# Edits to an antibody Fv against a bacterial YCII-related domain-containing protein

Target, a bacterial YCII-related domain-containing protein: MYILNISYSQAPAAVQPYIPSHGAWVKQHIDDGSFLFAGPKKSGLGGMILASAMPKPALLALLAGDSYVQADVADYQIAEFDCKIAARTLESLLSAA

Starting Fv, with heavy (HC) and light (LC) chains each numbered sequentially: VH: QVQLQESGPGLVKPSETLSLTCTVSGFSDSLNRLHWVRQAPGKGLEWLGVIHLGVYTKYNTPFTSRLTISVDTSKNQFSLKLSSVTAADTAVYYCARPSPGGRVHWGQGTLVTVSS VL: EIVLTQSPDFQSVTPKEKVTITCRASQSVGSSLHWYQQKPDQSPKLLIKHASESMSGIPSRFSGSGSGTDFTLTINSLEAEDAATYYCQQTTSFPWTFGQGTKLEIK

All structures and outcomes below were computed predictions, and none was measured in a laboratory.

## Round 1: HC Ser99 to Arg

HC Ser99 in CDR-H3, which only grazed target Asp75, was changed to Arg. The variant ranked about level with the starting design, which remained the current lead. Despite its complementary charge, Arg also only grazed Asp75 and formed no salt bridge. Elsewhere, LC Thr91 gained a hydrogen bond to target Gln10.

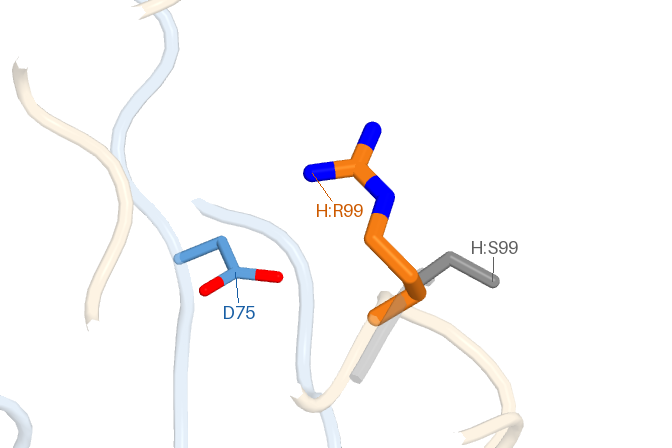
HC Ser99 to Arg near target Asp75, with the old side chain in gray, the new one in orange and the target in blue. In every panel, a dashed line is a polar contact in that particular model; the text counts only contacts that most of the models share.

## Round 2: HC Leu53 to Phe

HC Leu53 in CDR-H2 lay against target Leu63, Val69 and Tyr76 and was replaced by Phe. This design ranked higher and became the current lead. The ring kept those contacts and reached target Leu60, probably filling the hydrophobic patch between helices and strand more completely. HC Pro100 also met target Gln77, while LC His50 and LC Thr91 gained hydrogen bonds to the target's Ser9 backbone and Gln10, respectively. HC Val55 lost its packing with target Leu60, as did HC Tyr56 with target Val69.

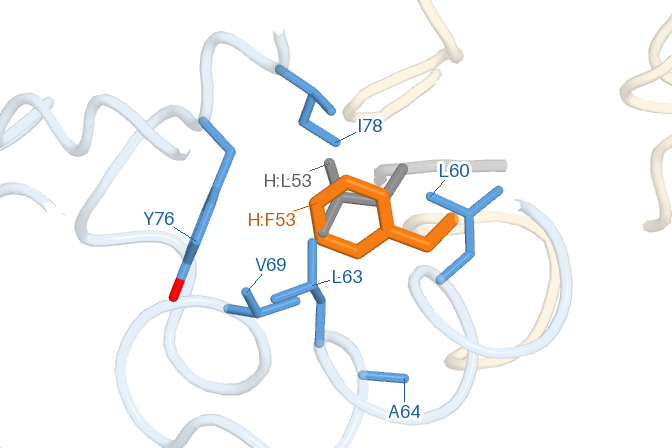
HC Leu53 to Phe among target Leu60, Leu63, Val69 and Tyr76.

## Round 3: HC Arg33 to Tyr

Tyr replaced HC Arg33 in CDR-H1, which formed salt bridges with target Asp72 and Asp75 and a hydrogen bond to the target's Ala74 backbone. By the model, the variant was far less likely to bind, and it was dropped. It could not be placed reliably on the target, plausibly because a neutral ring left the acidic pair without its countercharge.

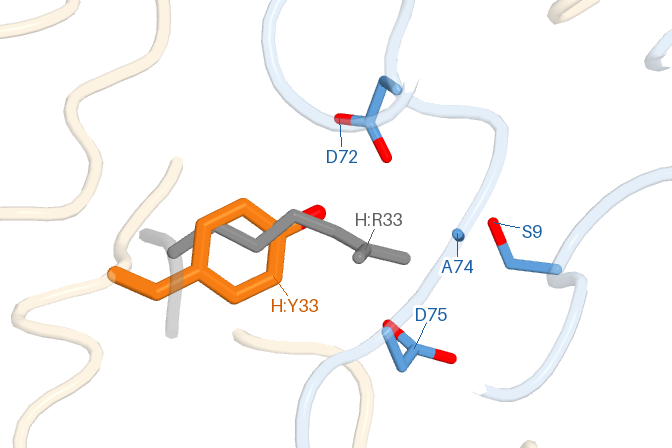
HC Arg33 to Tyr, overlaid on the earlier design's pose, with target Ser9, Asp72, Ala74 and Asp75.

## Round 4: HC Phe53 to Tyr

HC Phe53, nestled among target Leu60, Leu63, Val69 and Tyr76, was changed to Tyr. The result ranked far below the current lead, so Phe stayed. No dependable binding mode emerged. The edit added only a hydroxyl, which was probably costly to accommodate in this nonpolar patch.

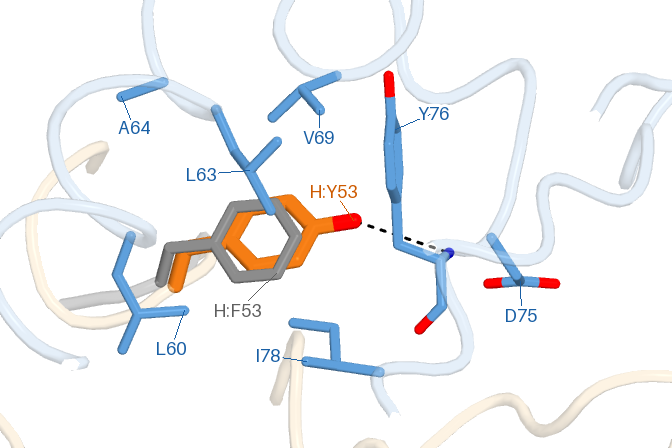
HC Phe53 to Tyr with target Leu60, Leu63, Val69 and Tyr76.

## Round 5: LC Ser32 to His

LC Ser32 in CDR-L1, hydrogen-bonded to target Gln10, became His. The ranking fell steeply, and the edit was discarded. The predicted complex was too uncertain to assign contacts, but the larger ring may have crowded the target loop around Gln10.

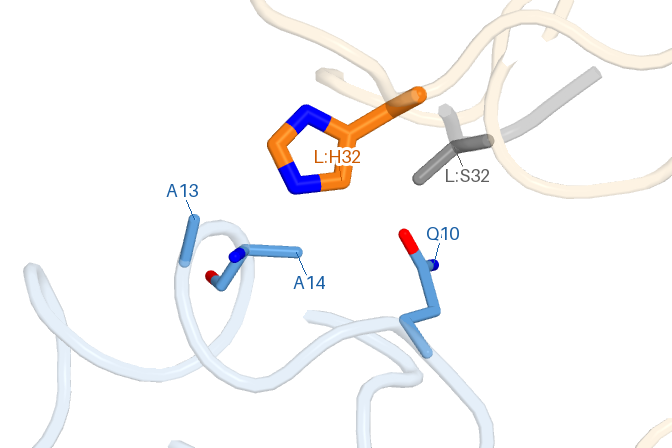
LC Ser32 to His beside target Gln10, Ala13 and Ala14.

## Round 6: LC His50 to Ala

LC His50 in CDR-L2, which rested on target Gln10 and hydrogen-bonded to the target's Ser9 backbone, was shortened to Ala. The variant ranked far higher and took over as the current lead.

Ala merely brushed target Ala11, and the gains appeared in CDR-H3. HC Arg97 formed a salt bridge with target Asp75, HC Gly101 made a backbone-to-backbone hydrogen bond with target Tyr8, and HC Pro100 traded target Gln77 for Ser7. LC Ser32 lost its bond to target Gln10. Removing the ring apparently let CDR-H3 settle against the target's strands, suggesting that a residue with contacts of its own can still obstruct a better fit.

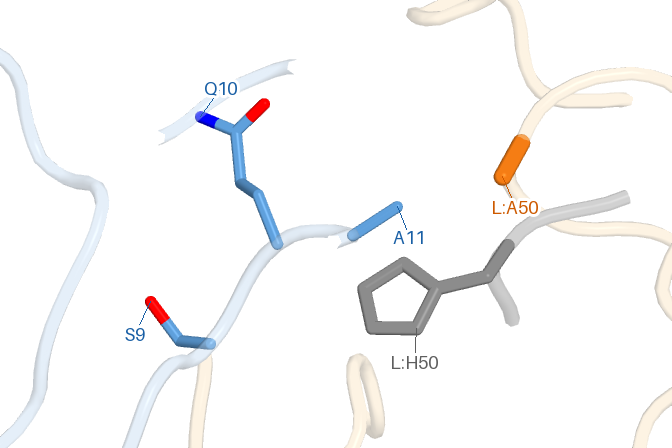
LC His50 to Ala beside target Ser9, Gln10 and Ala11.

## Round 7: HC Pro100 to Ala and LC Thr92 to Lys

HC Pro100 in CDR-H3, packed against target Ser7 and Asp75, became Ala, while LC Thr92 in CDR-L3, in marginal contact with target Tyr18, became Lys. The model judged this design more likely to bind, and both edits entered the current lead. Ala lightly touched target Ser7, Tyr8, Ser9 and Asp75, and Lys remained marginal at Tyr18. These contacts did not explain the gain, and neither edit was tested alone.

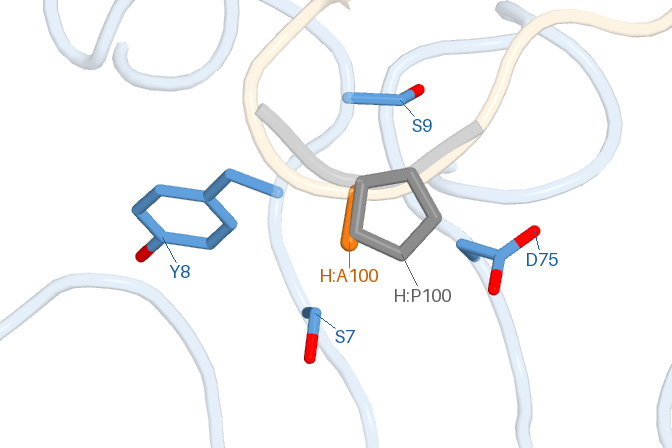
HC Pro100 to Ala with target Ser7, Tyr8, Ser9 and Asp75.

## Round 8: HC His52 to Pro and LC Trp96 to Tyr

HC His52 in CDR-H2 was changed to Pro, and LC Trp96 in CDR-L3 to Tyr. His had packed against target Val69 and Asp72, hydrogen-bonding to Asp72 and the Val69 backbone, and Trp had also leaned on Asp72. The pair ranked far lower and was not kept.

Pro retained only the Val69 packing, while Tyr both touched and hydrogen-bonded to Asp72. A hydrogen bond from HC Asp29 to the backbone of target Ile78 disappeared. Losing the His hydrogen bonds was a plausible cause, although the two edits could not be separated.

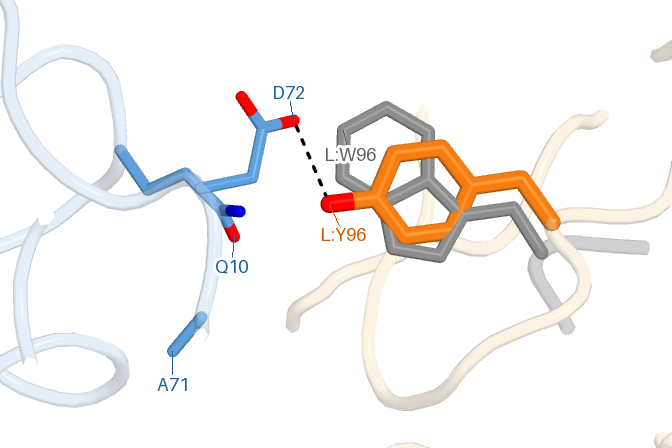
LC Trp96 to Tyr with target Gln10, Ala71 and Asp72.

## Round 9: LC Ala50 to Val

LC Ala50, just within reach of target Ala11, was enlarged to Val. This ranked lower, and Ala was retained. Val packed against Ala11, but the bond between HC Asp29 and target Ile78 was lost. With both Val and His ranking below Ala, the position seemed to favor a small side chain over added contact.

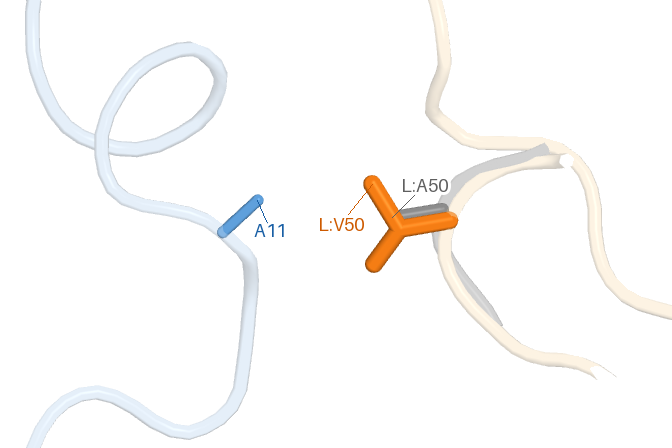
LC Ala50 to Val beside target Ala11.

## Round 10: LC Phe94 to Thr

Thr was substituted for LC Phe94 in CDR-L3, which lay on the helical target residue Ala71. Binding became far less likely by the model, leaving the current lead unchanged. Thr found no consistent contact, HC Arg33 lost its salt bridge with target Asp75, and the HC Asp29 bond was absent. The ring may therefore have braced the neighboring charged contacts.

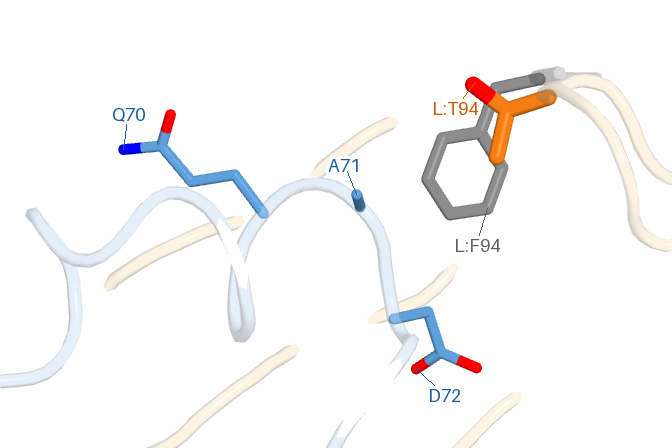
LC Phe94 to Thr with target Gln70, Ala71 and Asp72.

## Round 11: HC Val50 to Arg and HC Phe53 to Leu

In CDR-H2, HC Val50, which skimmed target Asp72, became Arg, and HC Phe53, which covered target Leu60, Leu63, Val69 and Tyr76, reverted to Leu. The combination ranked far lower and was set aside.

The new Arg formed a salt bridge with Asp72, but Leu reached only Leu63 and Val69. HC Arg97 lost its bridge to target Asp75, HC Arg33 its bond to target Ala74, and HC His52 its packing against target Asp72. HC Asn32 and LC Phe94 gained packing with target Asp75 and Asp72, respectively. Poorer hydrophobic filling, a disturbed polar network or both could have been responsible.

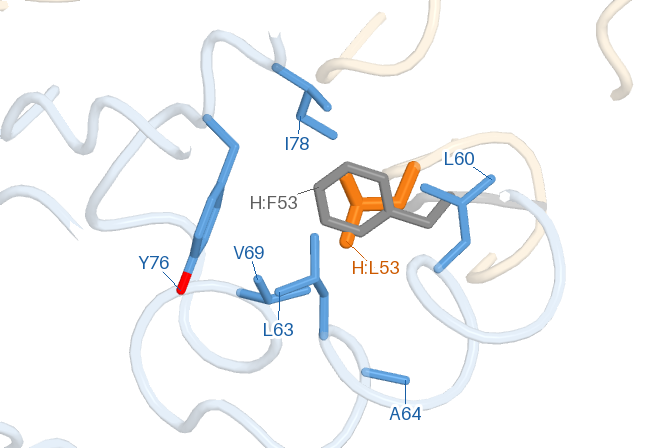
HC Phe53 to Leu among target Leu60, Leu63, Val69 and Tyr76.

## Round 12: HC Arg33 to Leu

HC Arg33 was changed to Leu. In the current lead it bridged target Asp72 and Asp75 and hydrogen-bonded to target Ser9 and the Ala74 backbone. The variant fell far down the ranking and was rejected. Leu made only glancing contact with Asp72, consistent with a hydrocarbon side chain being unable to replace those polar interactions.

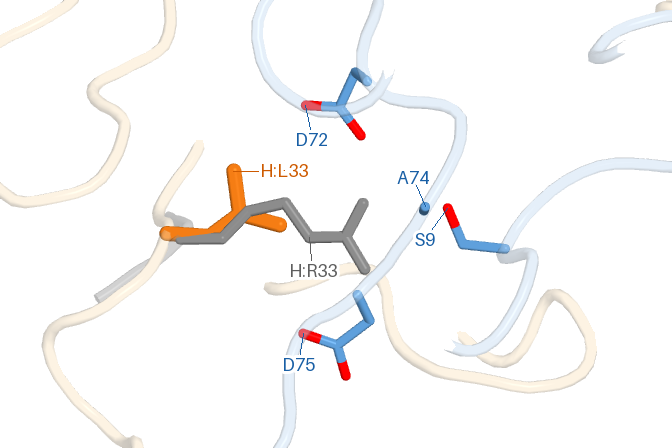
HC Arg33 to Leu with target Ser9, Asp72, Ala74 and Asp75.

## Round 13: HC Arg33 to His

The same HC Arg33, engaged with target Ser9, Asp72, Ala74 and Asp75, next became His. The design ranked lower, so Arg stayed. His hydrogen-bonded to both aspartates but lacked the salt bridges and the bonds to Ser9 and Ala74, and the HC Asp29 bond was lost. Hydrogen bonding appeared to compensate only partly for the charge and reach of Arg.

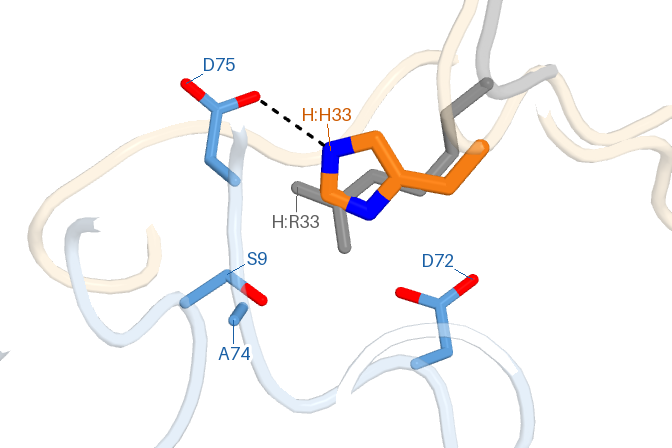
HC Arg33 to His with target Ser9, Asp72, Ala74 and Asp75.

## Round 14: HC Phe53 to Leu

HC Phe53, in contact with target Leu60, Leu63, Val69 and Tyr76, was returned to Leu, this time alone. The model rated the variant far less likely to bind, and it was not adopted. Leu kept the aliphatic contacts but missed Tyr76, and the HC Asp29 bond disappeared. The ring seemed necessary to span the patch, and its removal could have sufficed for the drop in round 11.

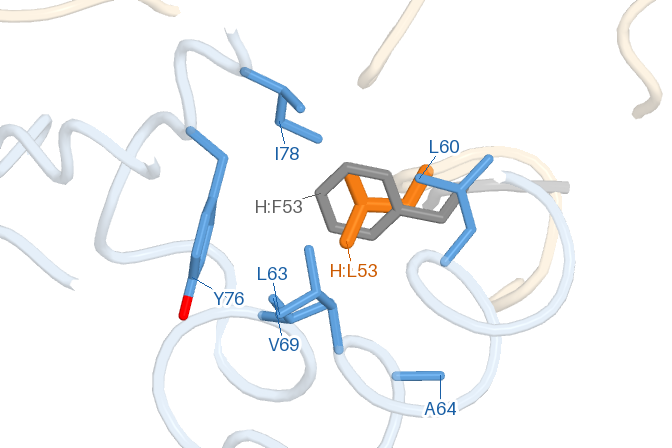
HC Phe53 to Leu with target Leu60, Leu63, Val69, Tyr76 and Ile78.

## Round 15: LC Glu53 to Arg

LC Glu53 in CDR-L2, which scarcely reached target Ala11, was switched to Arg. The charge reversal ranked lower and was left out. Arg held no stable target contact, and the local contacts offered no clear explanation. The HC Asp29 bond was again lost, but its disappearance after such varied edits suggested a fragile contact more than a specific cause.

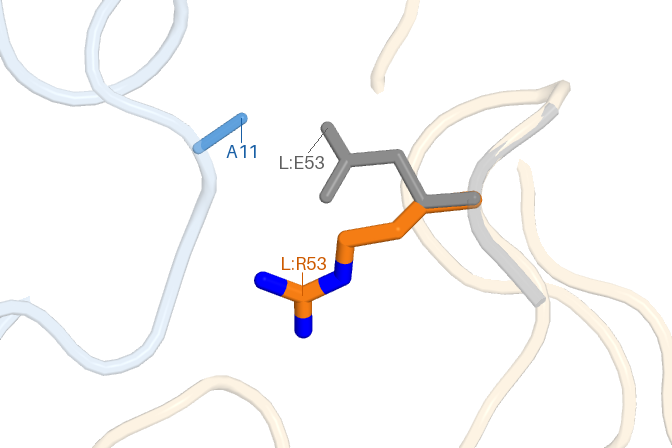
LC Glu53 to Arg near target Ala11.

## Round 16: HC Phe53 to Tyr

HC Phe53, still seated on target Leu60, Leu63, Val69 and Tyr76, was changed to Tyr, now with the edits of rounds 6 and 7 present. It again ranked far lower, and Phe was kept. Tyr hydrogen-bonded to the Tyr76 backbone but lost Val69. HC Arg33 gained a bond to the target's Asp72 backbone, and the HC Asp29 bond broke. Satisfying the hydroxyl may have pulled the ring out of its best packing position.

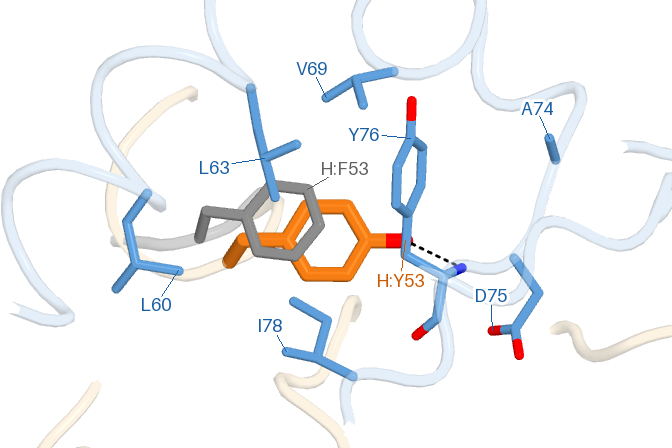
HC Phe53 to Tyr among target Leu60, Leu63, Val69 and Tyr76.

## Round 17: HC Leu31 to Phe

HC Leu31 in CDR-H1, which had no persistent target contact in the current lead, became Phe. The ranking was essentially unchanged, and the edit was not carried forward. Phe packed against target Leu60, perhaps adding little because HC Phe53 already engaged that residue.

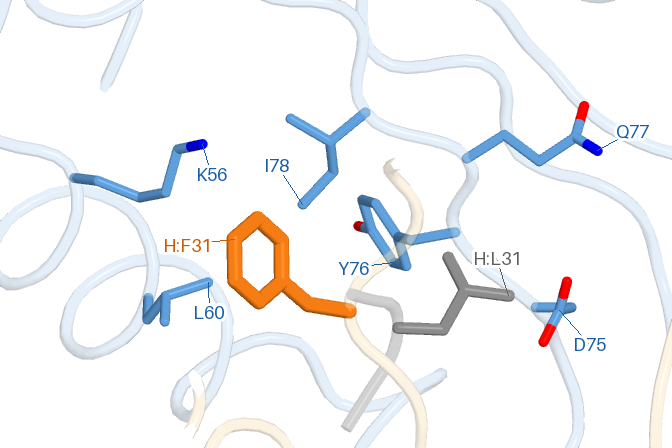
HC Leu31 to Phe with target Lys56, Leu60, Tyr76 and Ile78.

## Round 18: LC Ser32 to Met

Met replaced LC Ser32, by then only lightly touching target Gln10 and Ala14. The model placed the variant below the current lead, which stood. Met packed against Ala14 and HC Asn32 against target Tyr76, while the HC Asp29 bond was lost. As with His at this position, extra bulk may have hindered the fit.

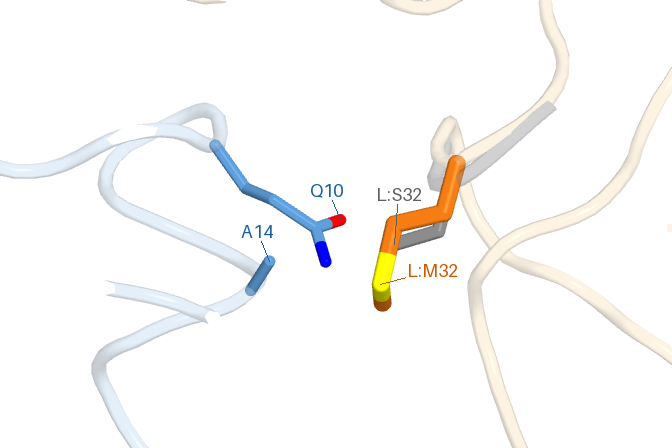
LC Ser32 to Met beside target Gln10 and Ala14.

## The best design and what the predictions favored

The best design came from round 7 and ranked far higher than the start, with a confidently predicted interface. It carried HC Leu53 to Phe, HC Pro100 to Ala, LC His50 to Ala and LC Thr92 to Lys.

Final sequence: VH: QVQLQESGPGLVKPSETLSLTCTVSGFSDSLNRLHWVRQAPGKGLEWLGVIHFGVYTKYNTPFTSRLTISVDTSKNQFSLKLSSVTAADTAVYYCARPSAGGRVHWGQGTLVTVSS VL: EIVLTQSPDFQSVTPKEKVTITCRASQSVGSSLHWYQQKPDQSPKLLIKAASESMSGIPSRFSGSGSGTDFTLTINSLEAEDAATYYCQQTKSFPWTFGQGTKLEIK

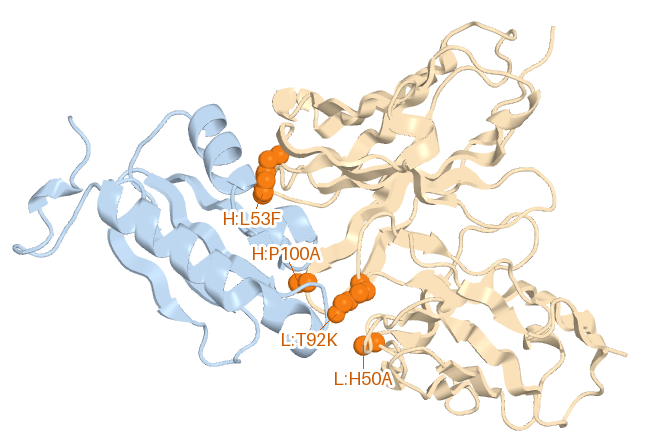
The whole final complex, with the target in pale blue, the binder in pale orange and side chains that differ from the start as orange spheres.

The predictions favored two anchors. One was a nonpolar aromatic ring, HC Phe53, spanning target Leu60, Leu63, Val69 and Tyr76. The other was a long cationic side chain, HC Arg33, bridging target Asp72 and Asp75. Around that acidic pair, HC Arg97 paired with Asp75, HC His35 and HC His52 hydrogen-bonded to Asp72, and LC Trp96 packed against it. Nearby, the ring of LC Phe94 on target Ala71 was strongly preferred to Thr.

Facing the target's Ser9 to Ala11 loop, the predictions favored small residues, LC Ala50 and LC Ser32, probably because they let CDR-H3 reach the strands. HC Ala100 and LC Lys92 were supported only as a pair. The changes to avoid, by the model, were Leu or Tyr at HC position 53, replacement of HC Arg33, added bulk at LC positions 32 and 50, Thr at LC position 94, Arg at LC position 53, and the joint replacement of HC His52 by Pro and LC Trp96 by Tyr.